# Reshaping a helical minibinder against a bacterial four-helix bundle

We begin with a 73-residue minibinder that lays two helices against its target, a bacterial four-helix bundle protein. All the structures and binding effects here are predicted by computation, not measured in a laboratory.

Target: MIKSVFDLEVFNLAYSFAMEIFQATRNFPKEERYSLTDQIVRASRSVAANIAEGRGKRIYENEFKKHLIYGMGSLEESKVWLLFAKDCGYLEIQTYQTLSAKSDLLGSKIYKLYENWKTF

Starting binder: SLAEKRRELREASRALFRAQRRFKRDRRTRPDKSIEAYLAALANIKKLRKRVIKLLDELDAMEAEDARRRRRR

The two are predicted to dock like this:
Amino acid sequence: MIKSVFDLEVFNLAYSFAMEIFQATRNFPKEERYSLTDQIVRASRSVAANIAEGRGKRIYENEFKKHLIYGMGSLEESKVWLLFAKDCGYLEIQTYQTLSAKSDLLGSKIYKLYENWKTF
Amino acid sequence: SLAEKRRELREASRALFRAQRRFKRDRRTRPDKSIEAYLAALANIKKLRKRVIKLLDELDAMEAEDARRRRRR
Repeated sequence: MIKSVFDLEVFNLAYSFAMEIFQATRNFPKEERYSLTDQIVRASRSVAANIAEGRGKRIYENEFKKHLIYGMGSLEESKVWLLFAKDCGYLEIQTYQTLSAKSDLLGSKIYKLYENWKTF
Repeated sequence: SLAEKRRELREASRALFRAQRRFKRDRRTRPDKSIEAYLAALANIKKLRKRVIKLLDELDAMEAEDARRRRRR
């Protein structure tokens, strides 16, 4: 069984990921403001939001796990938008690699939280 | 039965996890995979994720019904 400290750590990582995405998009062209920039910022913030909502329901194992799966979906969407940002030339290759690696680490931790969460 | 549904959920979760690990590994070790192959892998993961969500919803409903029946007995 995973203790509440780990679920907070996963939330903090999701929050950090969303903030890094936000900072990286500051250099995106203005024409993307209501398209790619909006999409990736919304998707990455949704990862953290889903984990936070699930944490509020964590005594209900299936509800918590369902929100973790929704969070995984938002993370996968963020990876799609990262790929577009890279291929459009908005991200340097090092920045893309750093964000991509962080997204993979976050995904692994969400799954660990999902797989090992038990209620009493 | 609840036991069968729980087994189905465990199997679906393992399938999702294996697909995600393979996707992560392939991006690291096979960088020349086409964009089409990359997107196909993500589509498969989405299908597996939807299966897990469906099983969680079904299990939740079955557990709630079982709890109601136990209270009546």

On the binder's first helix, S13 and F17 meet target Y114 and Y111, while K24 and R27 reach target D104. The second helix runs from target L83, past I69, to K66 and N62. Changes always refer to the binder, and each variant is built on the best design so far, the parent.

## The middle of the face and the N62 edge

Our first variant combines L16H, R49M and L59F. Binder L16 and L59 graze target I69 and N62, respectively, while R49 lies against target I69, M72 and G73 and forms a salt bridge with E76. The substitutions reduce predicted affinity. H16 reaches target M72, but M49 keeps only I69, so the loss of arginine's reach and charge may contribute.

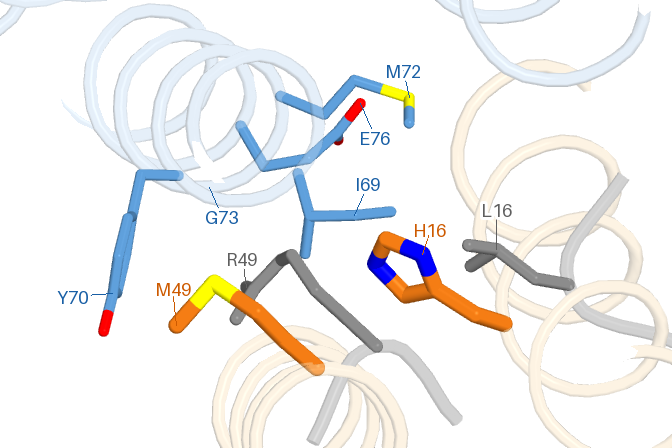
R49M and L16H near target I69, M72, G73 and E76, with old side chains gray, new ones orange and target residues blue. Only one of the repeated predictions is pictured each time, with dashes for its possible hydrogen bonds; a bond that most other predictions lack is treated as absent in the text.

Next comes D60S, on the second helix, where the aspartate touches target N62 and sits near target E63. With this change, the binder is predicted to grip better. Serine hydrogen-bonds to N62 and probably relieves repulsion between the negative charges. We carry D60S forward.

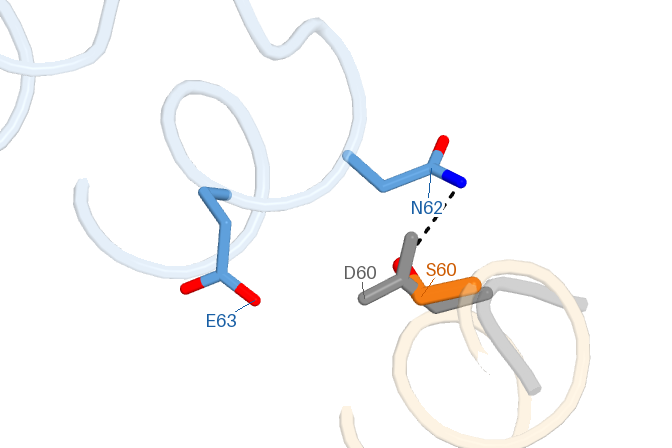
D60S beside target N62 and E63.

## Around target Y70 and V80

Now take Q20M with I53Y. In this parent, Q20 only brushes target M72 and E76, while I53 rests on target K66, I69 and Y70. Assessed together, the changes leave a binder predicted to underperform the parent. M20 settles against M72, Y53 keeps the same neighbors, and the S60 hydrogen bond moves from target N62 to E63. Tyrosine may be too bulky here, though neither change is isolated.

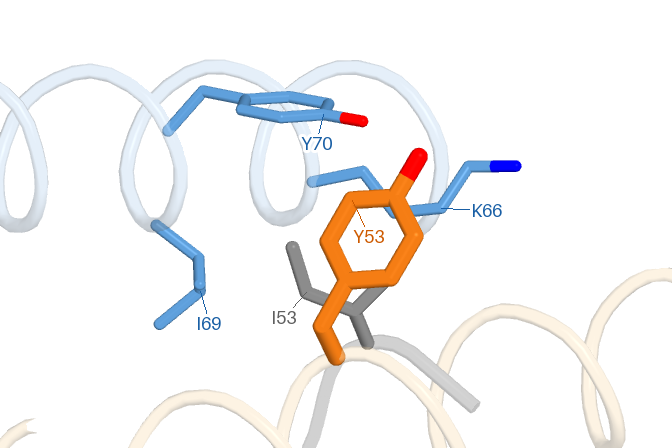
I53Y against target K66, I69 and Y70.

At that same site we try I53V, along with R27Y, which replaces an arginine bridging to target D104 near target K79. The binder likely ranks alongside the parent, which stays. V53 retains isoleucine's partners, suggesting that a smaller side chain suffices, while Y27 finds no lasting contact.

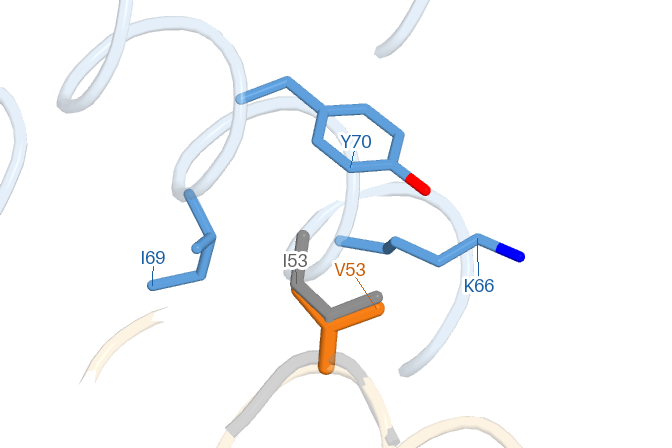
I53V beside target K66, I69 and Y70.

I53V appears again, now with R28Q and L42Y. Binder R28 skims target D104, and L42 skims target E76 and V80. Where these changes are made, predicted affinity climbs. Y42 spreads across target E76, E77 and V80, while contacts at binder positions 28 and 53 are unchanged. The ring's wider coverage is a plausible reason, but the gain belongs to the set, and we keep all three.

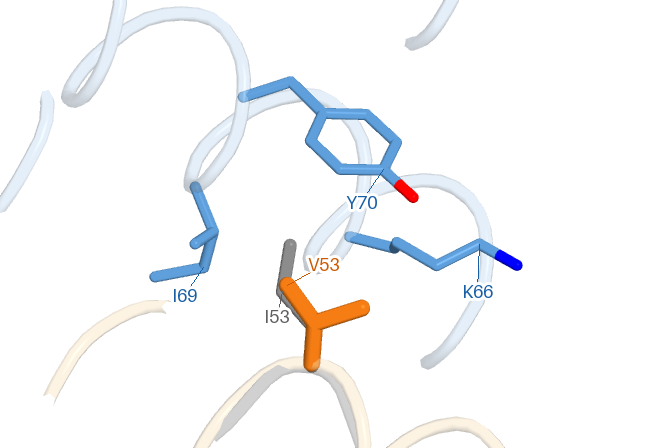
I53V with target K66, I69 and Y70.

Y42F removes the hydroxyl from that ring over target E76, E77 and V80. The substitution is neutral for predicted affinity. Phenylalanine covers the same residues, so the hydroxyl seems dispensable. The parent keeps Y42.

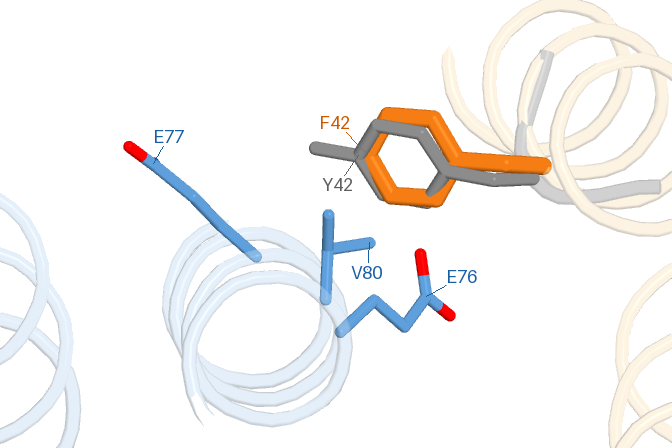
Y42F over target E76, E77 and V80.

## The flanks at target D104 and K66

Here is R27Y alone. The parent's arginine touches target K79 despite their like charges, hydrogen-bonds to S100 and pairs with D104. With tyrosine, the modelled grip is worse. Y27 has no stable partner, and losing those polar links probably explains the cost. The earlier tie may therefore have concealed some compensation from I53V.

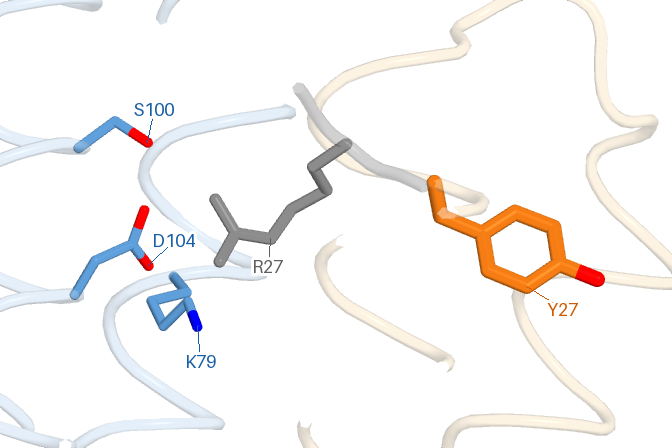
R27Y near target K79, S100 and D104.

On the opposite flank, L56H replaces a leucine nestled among target N62, K65 and K66. In the predictions, this binder badly underperforms the parent. Histidine hydrogen-bonds to target N62 and Y114 but leaves K66, and binder F17 loses target M72 and Y114. New hydrogen bonds apparently cannot repay the disturbed nonpolar packing.

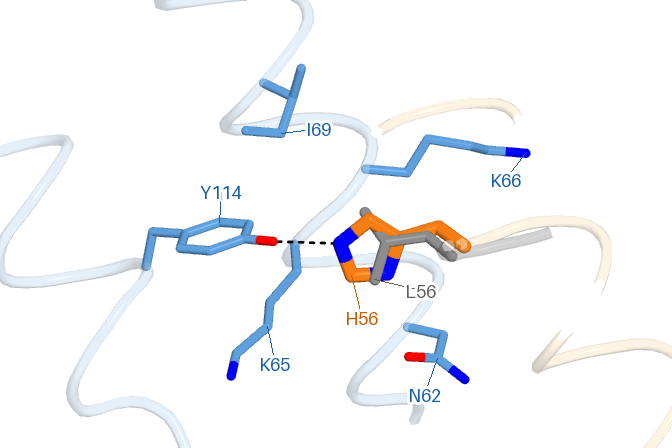
L56H among target N62, K65, K66 and Y114.

Consider L16E with D57Y. Binder L16 lightly touches target I69, and D57 forms a salt bridge with target K66. This variant likely ranks far below the parent. No reliable bound arrangement emerges, so there are no new contacts to interpret. Removing the bridge or placing a charge near I69 could each be costly.

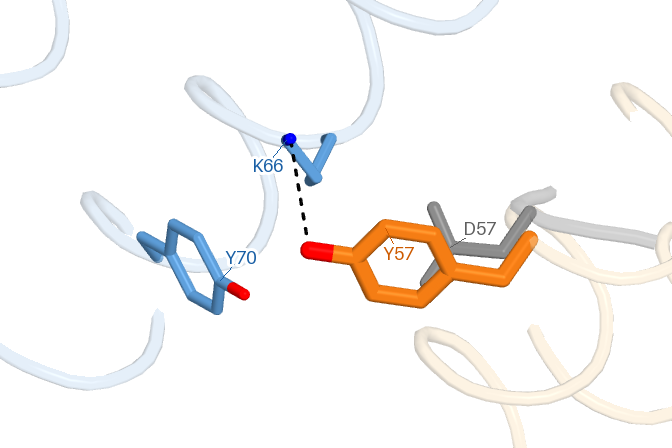
D57Y near target K66 and Y70.

## Along the binder's second helix

We now combine Y42L, L56I and E63R. Y42 covers target E76, E77 and V80, L56 meets target N62, K65 and K66, and the binder's own E63 hydrogen-bonds to target N62. Where these changes are made, computed affinity falls steeply. L42 hardly reaches V80, I56 loses K65, and R63 gives up the hydrogen bond. Any of these losses may contribute.

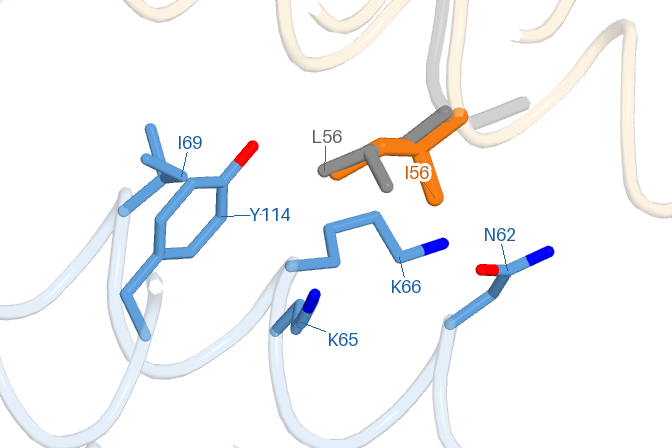
L56I among target N62, K65, K66 and I69.

L16P and Y42R replace the leucine grazing target I69 and the ring over target E76, E77 and V80. The substitutions reduce predicted affinity. P16 makes no persistent contact, R42 retains only V80, and binder R27 loses its hydrogen bond to target S100. Proline may distort the first helix, on top of the lost ring coverage.

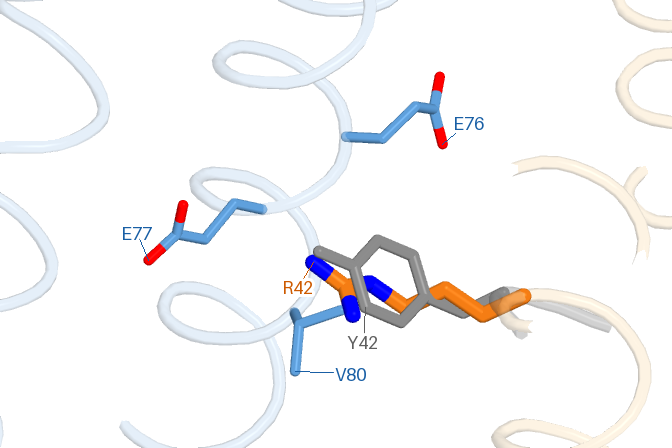
Y42R beside target E76, E77 and V80.

Next are F23V, L56V and E63K. Binder F23 brushes target E76, L56 sits among target N62, K65 and K66, and binder E63 bonds to N62. With these changes, the binder is expected to grip far worse. V23 drifts out of contact, V56 misses K65, and K63 lacks the hydrogen bond. Valine, like isoleucine, branches near the backbone and may fit position 56 poorly, though both come with other changes.

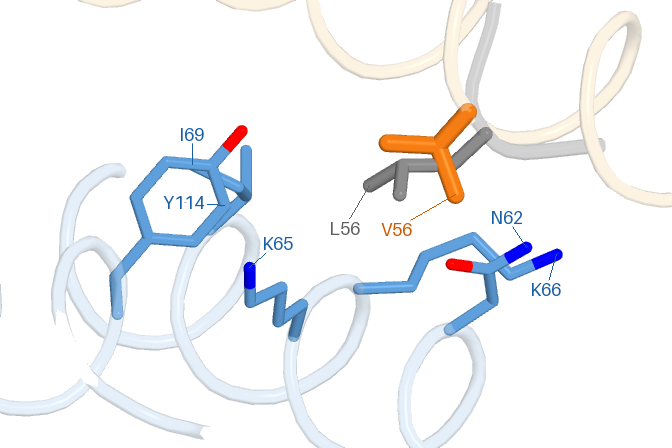
L56V among target N62, K65, K66 and I69.

Take Q28L, K33R and R49E together. Q28 skims target D104, K33 sits in the loop without a regular partner, and R49 now rests on target I69 and G73. Once assessed, the binder is predicted to underperform the parent. Neither L28 nor R33 engages the target, and E49 keeps only I69. A negative charge near target E76 is a plausible liability.

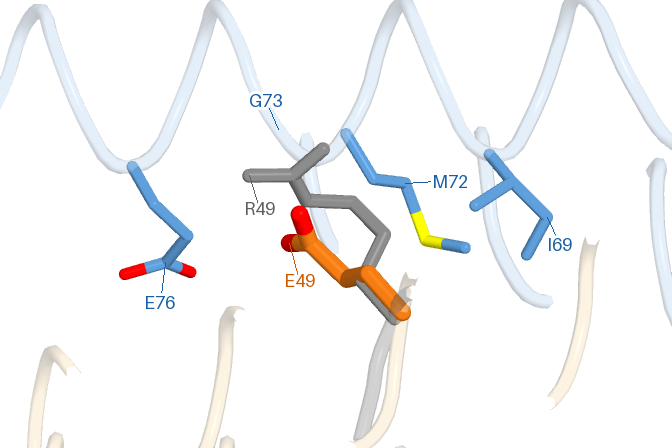
R49E near target I69, G73 and E76.

Another variant brings F17M, Y42W and D57Q. F17 contacts target M72, Y111 and Y114, Y42 covers the target's E76 patch, and D57 pairs with target K66. The binder likely ranks well below the parent. M17 keeps only Y111, W42 loses E76, and Q57 cannot form the salt bridge. The large drop may reflect weakening across both helices.

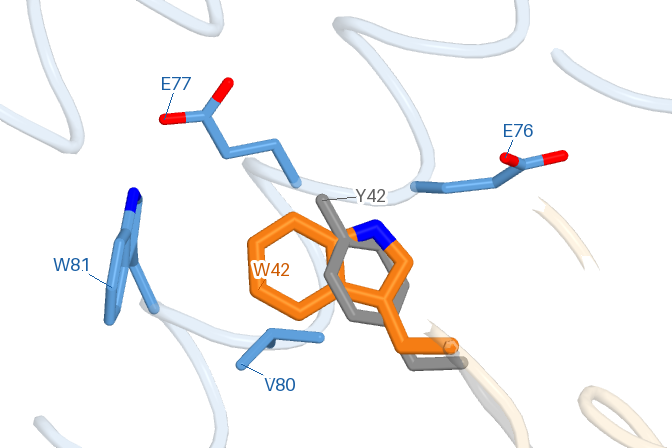
Y42W beside target E76, E77, V80 and W81.

E63I alone replaces the binder glutamate that hydrogen-bonds to target N62. Where it is made, predicted affinity slips. Isoleucine scarcely reaches N62, and although binder L59 moves against that residue, this seems not to replace the polar bond.

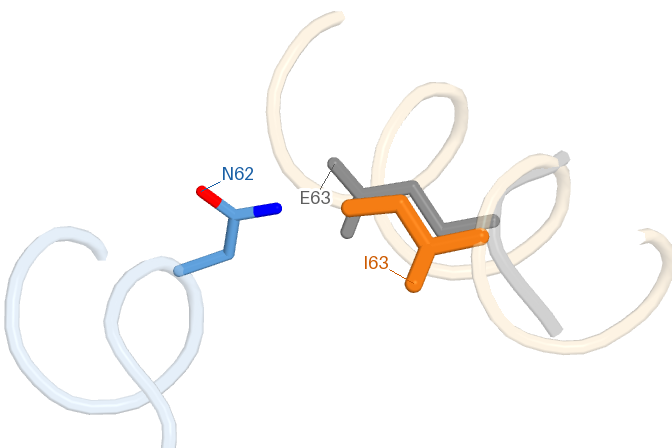
Binder E63I beside target N62.

## Facing target M72 and E76

Back on the first helix, Q20H replaces a glutamine only loosely touching target M72 and E76. The substitution is neutral for predicted affinity, so the parent stays. Histidine contacts both and hydrogen-bonds to E76, while binder Y42 loses target E77. These effects may cancel, but the contacts do not settle it.

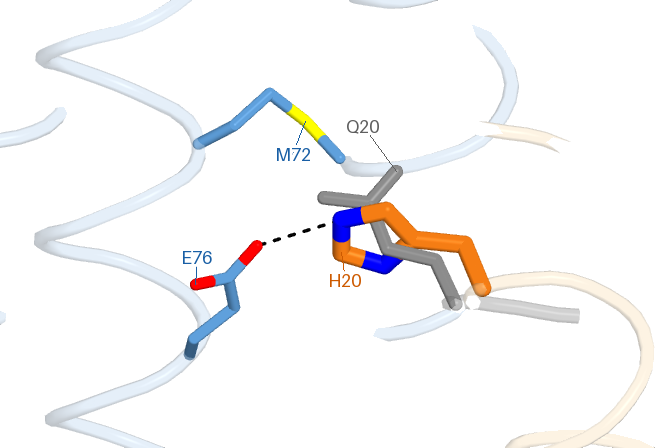
Q20H facing target M72 and E76.

Q20I changes that same glutamine, and with it F23N replaces the ring brushing target E76. With this pair, the binder is predicted to grip better. I20 lies against target M72 and E76, N23 remains peripheral, and binder F17 and L59 gain contact with target I69 and N62, respectively. Isoleucine may improve the nonpolar fit, though we cannot separate its effect from that of N23. We keep both.

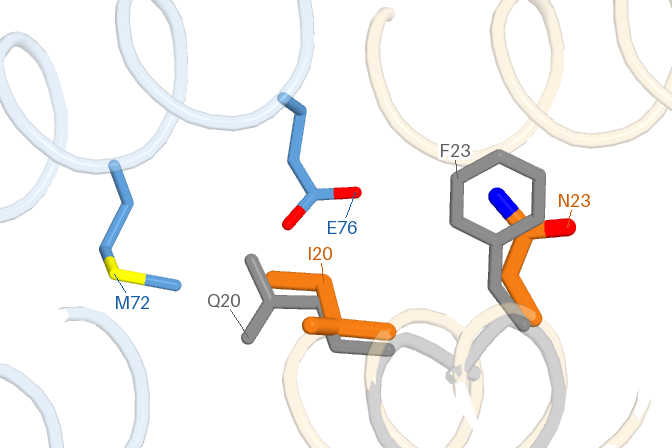
Q20I and F23N facing target M72 and E76.

## The whole interface

That variant is our best design. It carries Q20I, F23N, R28Q, L42Y, I53V and D60S, has a confidently modelled interface, and is predicted to bind far better than the start.

Final binder: SLAEKRRELREASRALFRAIRRNKRDRQTRPDKSIEAYLAAYANIKKLRKRVVKLLDELSAMEAEDARRRRRR

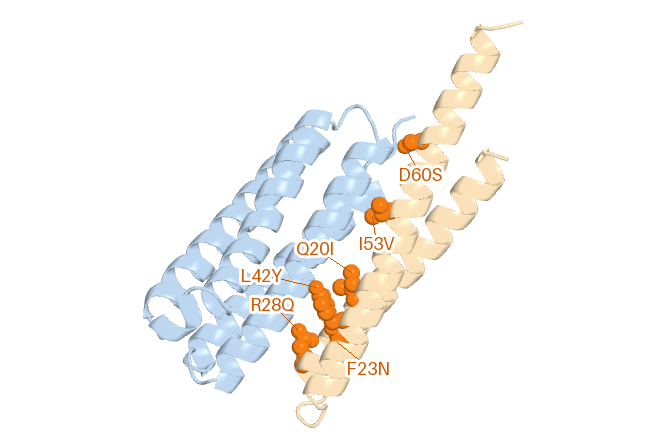
The final complex, with the target pale blue, the binder pale orange and side chains that differ from the start as orange spheres.

So what does this target want? On the binder's first helix, the predictions favor an arginine at 27 to meet target D104. Evidence from combined changes also supports phenylalanine at 17 against target Y111 and Y114, and isoleucine at 20, paired with N23, over target M72 and E76.

On the second helix, they favor tyrosine or phenylalanine at 42, leucine at 56, a small neutral hydrogen-bonding residue at 60, and glutamate at 63 facing target N62. Less directly, they support arginine at 49, a compact nonpolar residue at 53, and aspartate at 57 opposite target K66.

The predictions argue against histidine at 56, an acid at 60, and giving up the polar links at 27 and 63. More tentatively, they discourage valine or isoleucine at 56, an acid at 49, and proline within the first helix.